The surface this binder covers is a helical stretch and a neighboring strand of a DUF503 domain-containing protein from Desulfonatronospira. The helical part is rich in charged and polar side chains, while the strand alternates hydrophobic and polar ones. The binder is a nanobody, with loops CDR1, CDR2 and CDR3 on a supporting framework.

Target sequence: MMVGTLYINIRLHGITSLKAKRKISSSLKQKLKNKFNLAVAEIGSENSLDHLEIAMVTLANDKLRVEEILNKALQMVEAMSTDDLQEVKIEVF

Starting nanobody: QVQLQESGGGLVQPGGSLRLSCAASGTISLKGNVGWYRQAPGKERELVASIYSSGITQYAESVEGRFTISRDNVKNTLYLQMNSLKPEDTAMYYCRDFGTESWGQGTQVTVSS

In silico complex, binder last:
């Protein structure tokens, strides 16, 4: 059993309320969960209007499969966001 | 159809350098999430370096500071610059496009005195 995580930090532009940020975060999380077998949560910077930090976790039988799932999820995030993706970290345990 | 072809491997002494290349053809753009894997005899393939469409890179701890991944979007080519090579770096090296799940054929790197 291999477990993998994907951490991302997205810079937000023009967000003026936490309600607006929550709408963006919820939409992104729902799309990720609909497409991929993963759990996703906003982690950190909850009060920031300038950054959205999200972590994802999945598991599979081998490292290659975990890496494939997380890289495809990342590609979806990159395709959906025209904002700056500031940080990405993929880890497999 | 994706075709990935690695080159630049060879025999090198410890402390030496090599630059690997991976050319892609067809409809594949190396602008997406791509990486280098390696496989030593009797071991699993391991991810060595990734470059994401954002341009962000990530390296395995065992190669950080010694290897550099880069790409040339005009030539549709992925590179791995390997410096300060060690015997532990001996492996077949493969490029990988995560979007199409395509592999190259591999290029052998052998680090031996």
């Amino acid at each position: 059993m291999m477990v993998g995580t994907l951490y991302i930090n997205i810079r937000l532009h023009g967000i003026t309320s936490l309600k607006a940020k929550r709408k963006i975060s919820s939409s992104l999380k729902q799309k990720l969960k609909n497409k991929f077998n993963l759990a996703v949560a906003e982690i950190g910077s909850e009060n920031s209007l300038d950054h959205l930090e999200i972590a994802m976790v999945t598991l599979a039988n081998d490292k290659l499969r975990v890496e494939e799932i997380l890289n495809k999820a990342l590609q979806m995030v990159e395709a959906m966001s025209t904002d700056d993706l500031q940080e990405v970290k993929i880890e497999v345990f | 159809q994706v075709q990935l072809q690695e080159s630049g491997g060879g025999l090198v002494q410890p402390g030496g350098s090599l630059r690997l290349s991976c050319a892609a053809s067809g409809t594949i753009s190396l602008k997406g999430n791509v990486g280098w894997y390696r496989q030593a005899p009797g071991k699993e393939r391991e991810l060595v370096a990734s470059i994401y469409s954002s341009g962000i890179t990530q390296y395995a701890e065992s190669v950080e500071g010694r290897f550099t991944i880069s790409r040339d979007n005009v030539k549709n080519t992925l590179y791995l610059q390997m410096n300060s090579l060690k015997p532990e770096d001996t492996a077949m090296y493969y490029c990988r496009d995560f979007g199409t799940e395509s592999w190259g054929q591999g290029t052998q790197v052998t680090v031996s005195s």

Numbering runs sequentially along each chain, without an antibody scheme. The structures here are predictions, and every statement about binding is inferred from them, with nothing measured.

At the start, the nanobody's CDR2 lies against target L74, E78 and the strand from L85 to I90. N33 of CDR1 reaches target N71, Q75 and E78, while CDR3 faces E68, N71, K72 and Q75. Framework residues Y37, L47 and W103 cover target L64 and E67. All substitutions are in the nanobody, and each variant is built on and compared with the best design so far.

Problem: What does Y52N, in CDR2, do to the starting design?

Solution: Computed binding drops sharply. Y52 rests against target L74, V88 and I90, a hydrophobic patch between helix and strand, whereas the variant yields no reliable complex. Asparagine is probably too small and polar to cover that patch. Y52 stays.

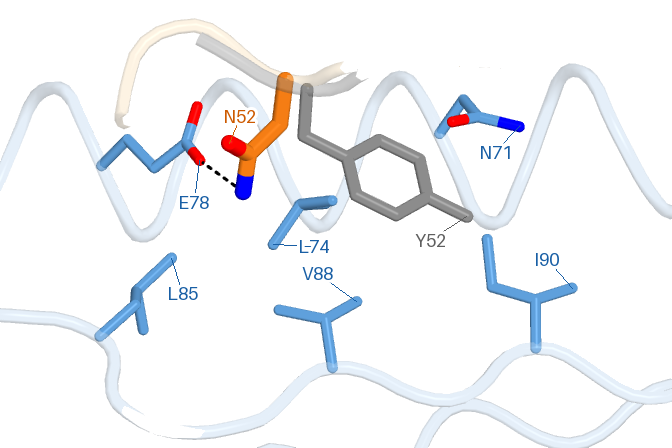
Y52N near target L74, V88 and I90, with the old side chain gray, the new one orange and target residues blue. Only one of the repeated predictions is pictured each time, with dashes for its possible hydrogen bonds; the text follows the consensus of the predictions, so the two can differ.

Problem: How does I56F/G99D, spanning CDR2 and CDR3, compare?

Solution: Computed binding is essentially unchanged. F56 keeps the isoleucine's contacts with target L85, E87 and V88 and adds Q86. D99 only grazes target K72 and Q75, losing the glycine's backbone hydrogen bond to Q75, though binder N33 gains one to that residue. Gains and losses may cancel, and the starting design stands.

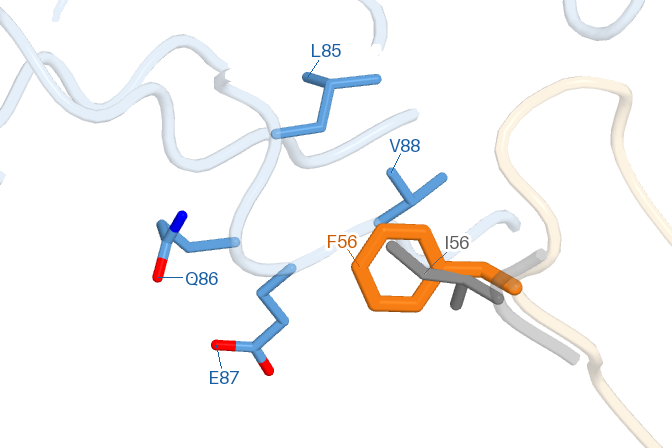
I56F beside target L85, Q86, E87 and V88.

Problem: What follows from putting charges into CDR1 and CDR3 with N33E/F98R?

Solution: The variant is predicted to bind far more weakly, and its placement on the target is uncertain. N33 had hydrogen-bonded to target E78 and the backbone of N71, and F98 had leaned on N71. Glutamate cannot donate those bonds and may repel E78, but the arginine could also be responsible. Neither is kept.

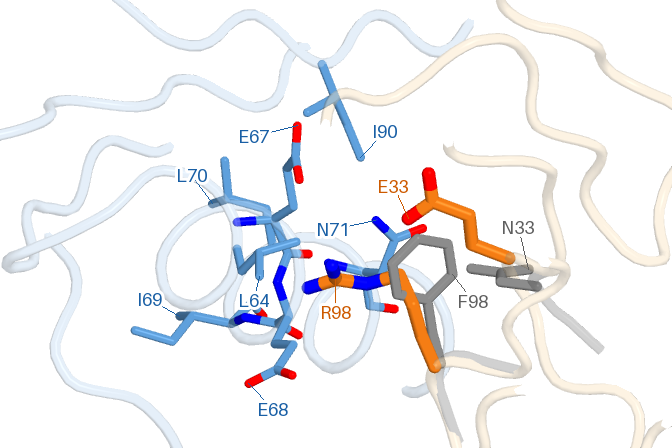
N33E/F98R laid onto the earlier design's pose, near target E67, E68 and N71.

Problem: What about F98L alone?

Solution: Computed binding goes down. Leucine still touches target N71, but binder N33 loses its hold on the N71 backbone and on Q75, and binder S53 loses its backbone hydrogen bond to E78. The phenylalanine ring may help seat the other loops, so it remains.

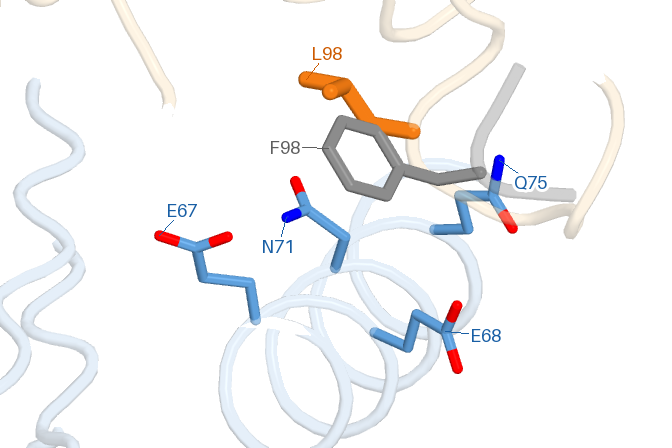
F98L with target E67, E68, N71 and Q75.

Problem: How does the nanobody fare with Y52D/G99R?

Solution: It is predicted to bind much more weakly. No dependable complex emerges to replace Y52's contacts with target L74, V88 and I90 or G99's bond to Q75. Burying a charge on that hydrophobic patch is a likely cost, although the arginine's share is unknown. Both are discarded.

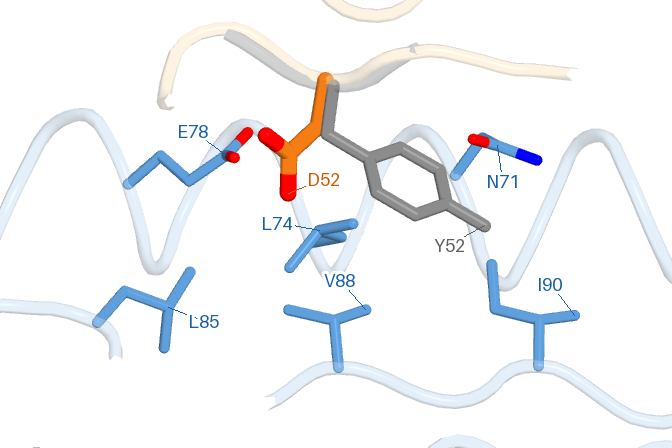
Y52D laid onto the earlier design's pose, near target L74, V88 and I90.

Problem: What happens with S54N/R96T, in CDR2 and CDR3?

Solution: Computed binding falls steeply, and the docking becomes unreliable. S54 had hydrogen-bonded to target E78 through both backbone and side chain, while R96 formed a salt bridge with target E68. Disturbing either could matter, and this variant cannot separate them. It is set aside.

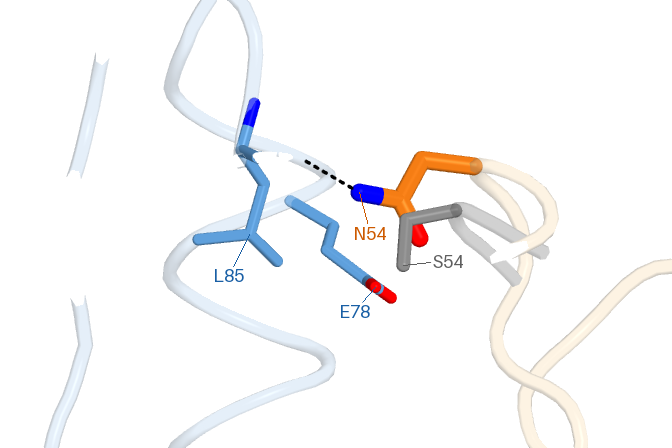
S54N beside target E78 and L85.

Problem: Where does Q58F/R96E, in the same two loops, lead?

Solution: It leads to far weaker predicted binding, without a trustworthy pose. Q58 had lain against target K89 and I90 and hydrogen-bonded to the I90 backbone, which a phenylalanine side chain cannot do. E96 would also face target E68 with a like charge. Either may be costly, and neither is retained.

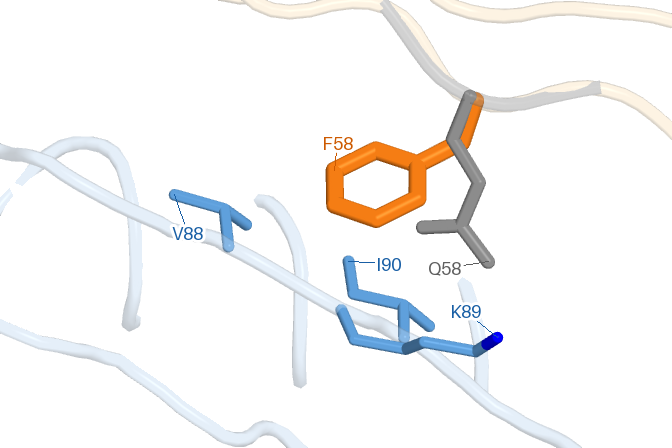
Q58F laid onto the earlier design's pose, beside target V88, K89 and I90.

Problem: What is the effect of G99D/E101L, both in CDR3?

Solution: Computed binding goes up. E101 had a salt bridge with target K72 but sat close to the negative E68. Leucine lies against both without that repulsion, and the backbone hydrogen bond from position 99 moves from target Q75 to K72. Since G99D earlier brought no net gain alongside I56F, relief at 101 is a plausible explanation, though unproven. Both substitutions enter the best design so far.

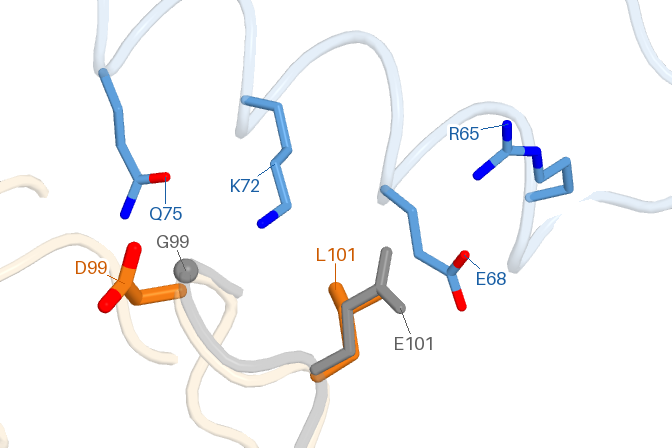
G99D/E101L with target E68, K72 and Q75.

Problem: What does K31L do in CDR1?

Solution: Predicted binding weakens greatly, and no convincing complex forms in the model. K31 had no lasting contact with the target, so contacts do not explain this. Loop shape or surface charge might, and the lysine is kept.

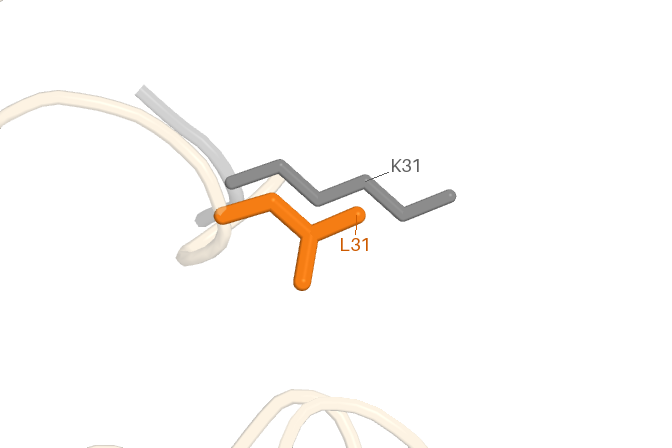
K31L, with no target residue close enough to be drawn.

Problem: How do the larger aromatic side chains of F98W/D99F fare in CDR3?

Solution: Computed binding goes down a long way. W98 adds target E68 to the E67 and N71 that F98 now touches, but F99 gives up the backbone bond to K72 and only brushes Q75. Binder N33 also loses its bond to target E78, and binder L47 and R96 stop resting against E67 and E68, respectively. The combined bulk may shift the interface, and the pair is dropped.

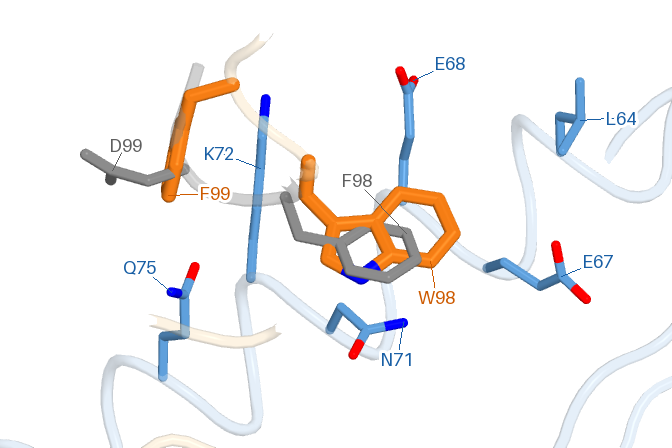
F98W/D99F near target E67, E68, N71, K72 and Q75.

Problem: What comes of R96F in CDR3?

Solution: The nanobody is predicted to bind more tightly. The salt bridge to target E68 disappears, and F96 scarcely reaches that residue. However, binder F98 now lies against E68, and binder N33 gains hydrogen bonds to target N71 and Q75. With L101 present, the salt bridge is evidently dispensable, and removing arginine may let its neighbors settle. R96F is carried forward.

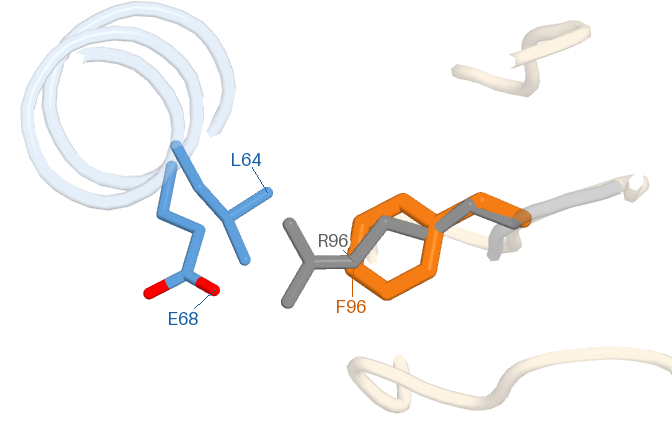
R96F beside target L64 and E68.

Problem: What does S53L/F96H, in CDR2 and CDR3, change?

Solution: Computed binding rises. L53 keeps the backbone hydrogen bond to target E78 and trades serine's side-chain bond for packing against that residue. H96 hydrogen-bonds to target E68, supplying a polar partner that phenylalanine could not, and binder N33 nestles against target N71. The credit cannot be divided, and both join the best design so far.

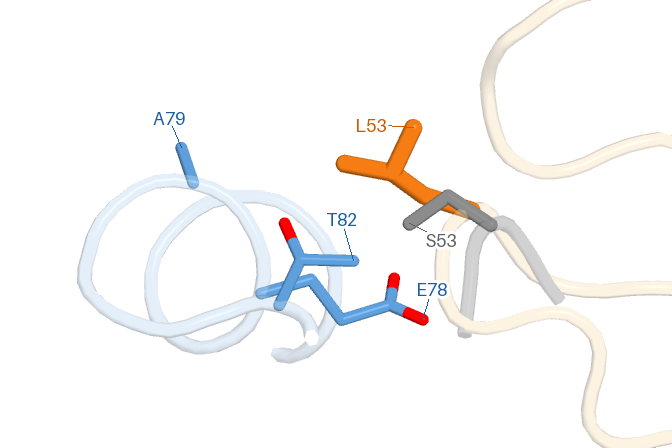
S53L near target E78, A79 and T82.

Problem: How does S54N/D99R perform on this background?

Solution: It is predicted to bind far more weakly. N54 abandons serine's bonds to target E78 for the backbone of L85, and binder N33 loses its hydrogen bonds to target N71 and Q75. R99 retains the backbone bond to K72 but brings a positive charge near that lysine. Lost anchoring and repulsion could both contribute, so S54 and D99 stay.

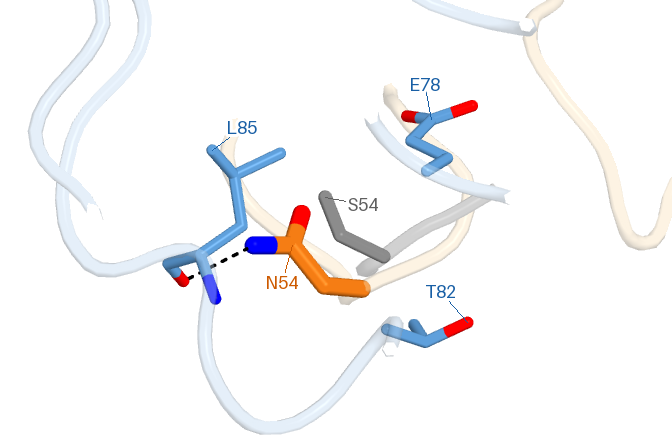
S54N with target E78, T82 and L85.

Problem: What happens when Y52T puts threonine into CDR2?

Solution: Computed binding falls heavily. T52 touches target L74 and hydrogen-bonds to E78 but no longer reaches V88 or I90. Binder N33 and L53 lose their own bonds to E78, and a new contact between binder Q58 and target V88 does not compensate. As with asparagine and aspartate, a short side chain seems unable to replace the ring. Tyrosine is retained.

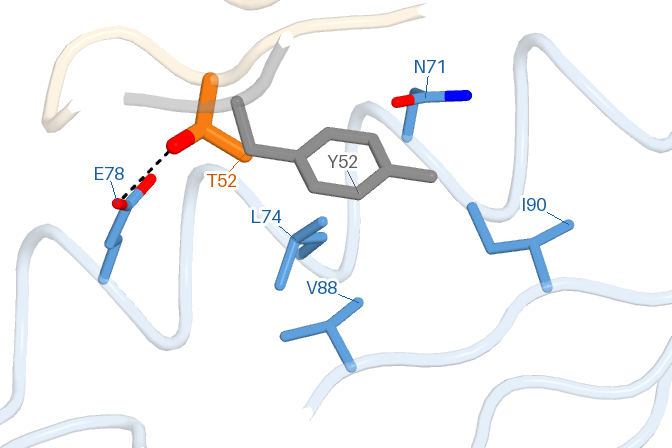
Y52T among target L74, E78, V88 and I90.

Problem: What is the result of L30G in CDR1?

Solution: Computed binding goes up. Neither residue touches the target consistently, and binder N33 and S54 even lose some packing on target N71 and E78, respectively. The contacts offer no explanation, though glycine may allow a more favorable loop shape. L30G becomes part of the best design so far.

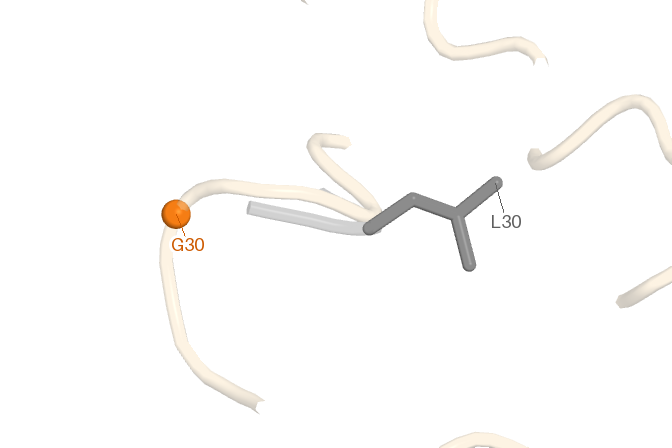
L30G, with the old binder laid onto the new pose and no target residue close enough to be drawn.

Problem: How does G32N/S54R, in CDR1 and CDR2, turn out?

Solution: Much weaker binding is predicted. Position 32 only skims target Q75 either way. R54 leaves target E78 and L85 for D83 and the backbone of T82, while binder N33 loses its bond to target N71 and binder Q58 slips off K89. Arginine may be too long to stand in for serine, though N32 could also distort its loop. Neither is adopted.

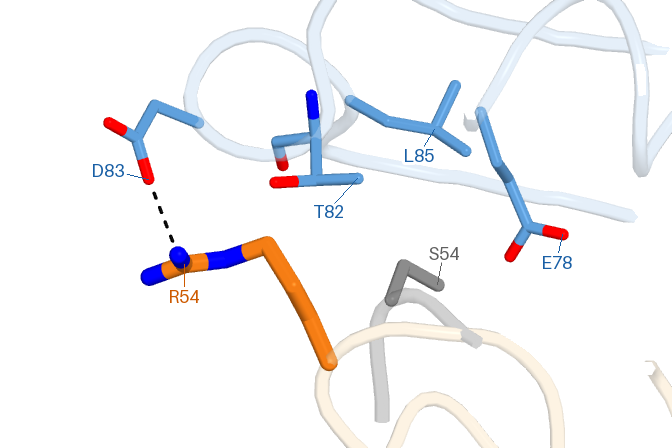
S54R near target E78, T82, D83 and L85.

Problem: What do the conservative CDR3 substitutions D99N/L101V do?

Solution: Computed binding declines. N99 loses the backbone hydrogen bond to target K72, and the shorter V101 hardly reaches E68 and K72, where leucine fits closely. Reduced reach and the loss of a negative charge near the lysine may both count. D99 and L101 are kept.

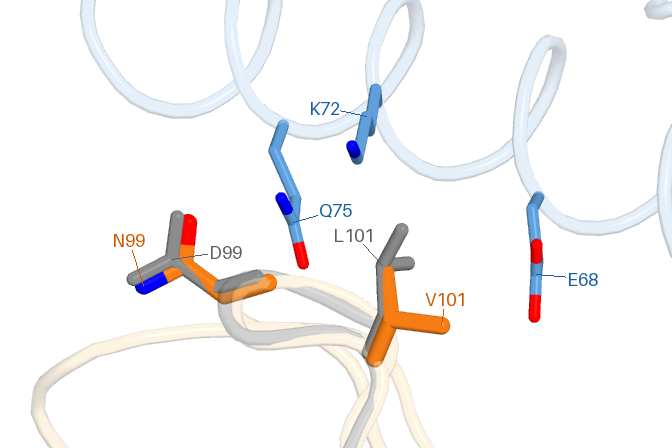
D99N/L101V beside target E68, K72 and Q75.

The best design overall carries L30G/S53L/R96H/G99D/E101L. It is predicted to bind far more tightly than the start, with a confidently modelled interface.

Final nanobody: QVQLQESGGGLVQPGGSLRLSCAASGTISGKGNVGWYRQAPGKERELVASIYLSGITQYAESVEGRFTISRDNVKNTLYLQMNSLKPEDTAMYYCHDFDTLSWGQGTQVTVSS

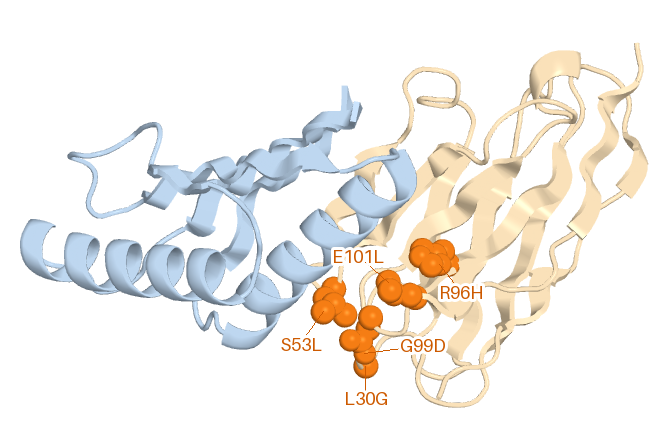
The final complex, with the target pale blue, the binder pale orange and the side chains that differ from the start as orange spheres.

For this target, the predictions favor a large aromatic side chain at binder position 52, covering target L74, V88 and I90. Beside it, binder I56 lies along the strand and Q58 hydrogen-bonds to its backbone. Target E78 is best served by compact hydrogen-bond donors, namely binder N33, S54 and the backbone of L53. Every variant replacing S54 has much weaker computed binding, although each carries another substitution too.

Along the helix, the predictions favor phenylalanine at binder 98 against target E67, E68 and N71, and histidine at 96 as a partner for E68. Aspartate at 99 together with leucine at 101 suits the region around target K72. Framework Y37, L47 and W103 cover target L64 and E67 in the final design, but their importance is untested. Away from direct contact, glycine at binder 30 and lysine at 31 are preferred.

The predictions argue against short polar residues at binder 52 and leucine at 98. Less directly, they discourage acidic side chains near target E68, added bulk at 98 and 99 together, and changes that loosen N33's hydrogen bonds. A salt bridge need not be preserved for its own sake, since computed binding rises here as the starting ones give way to packing and hydrogen bonds.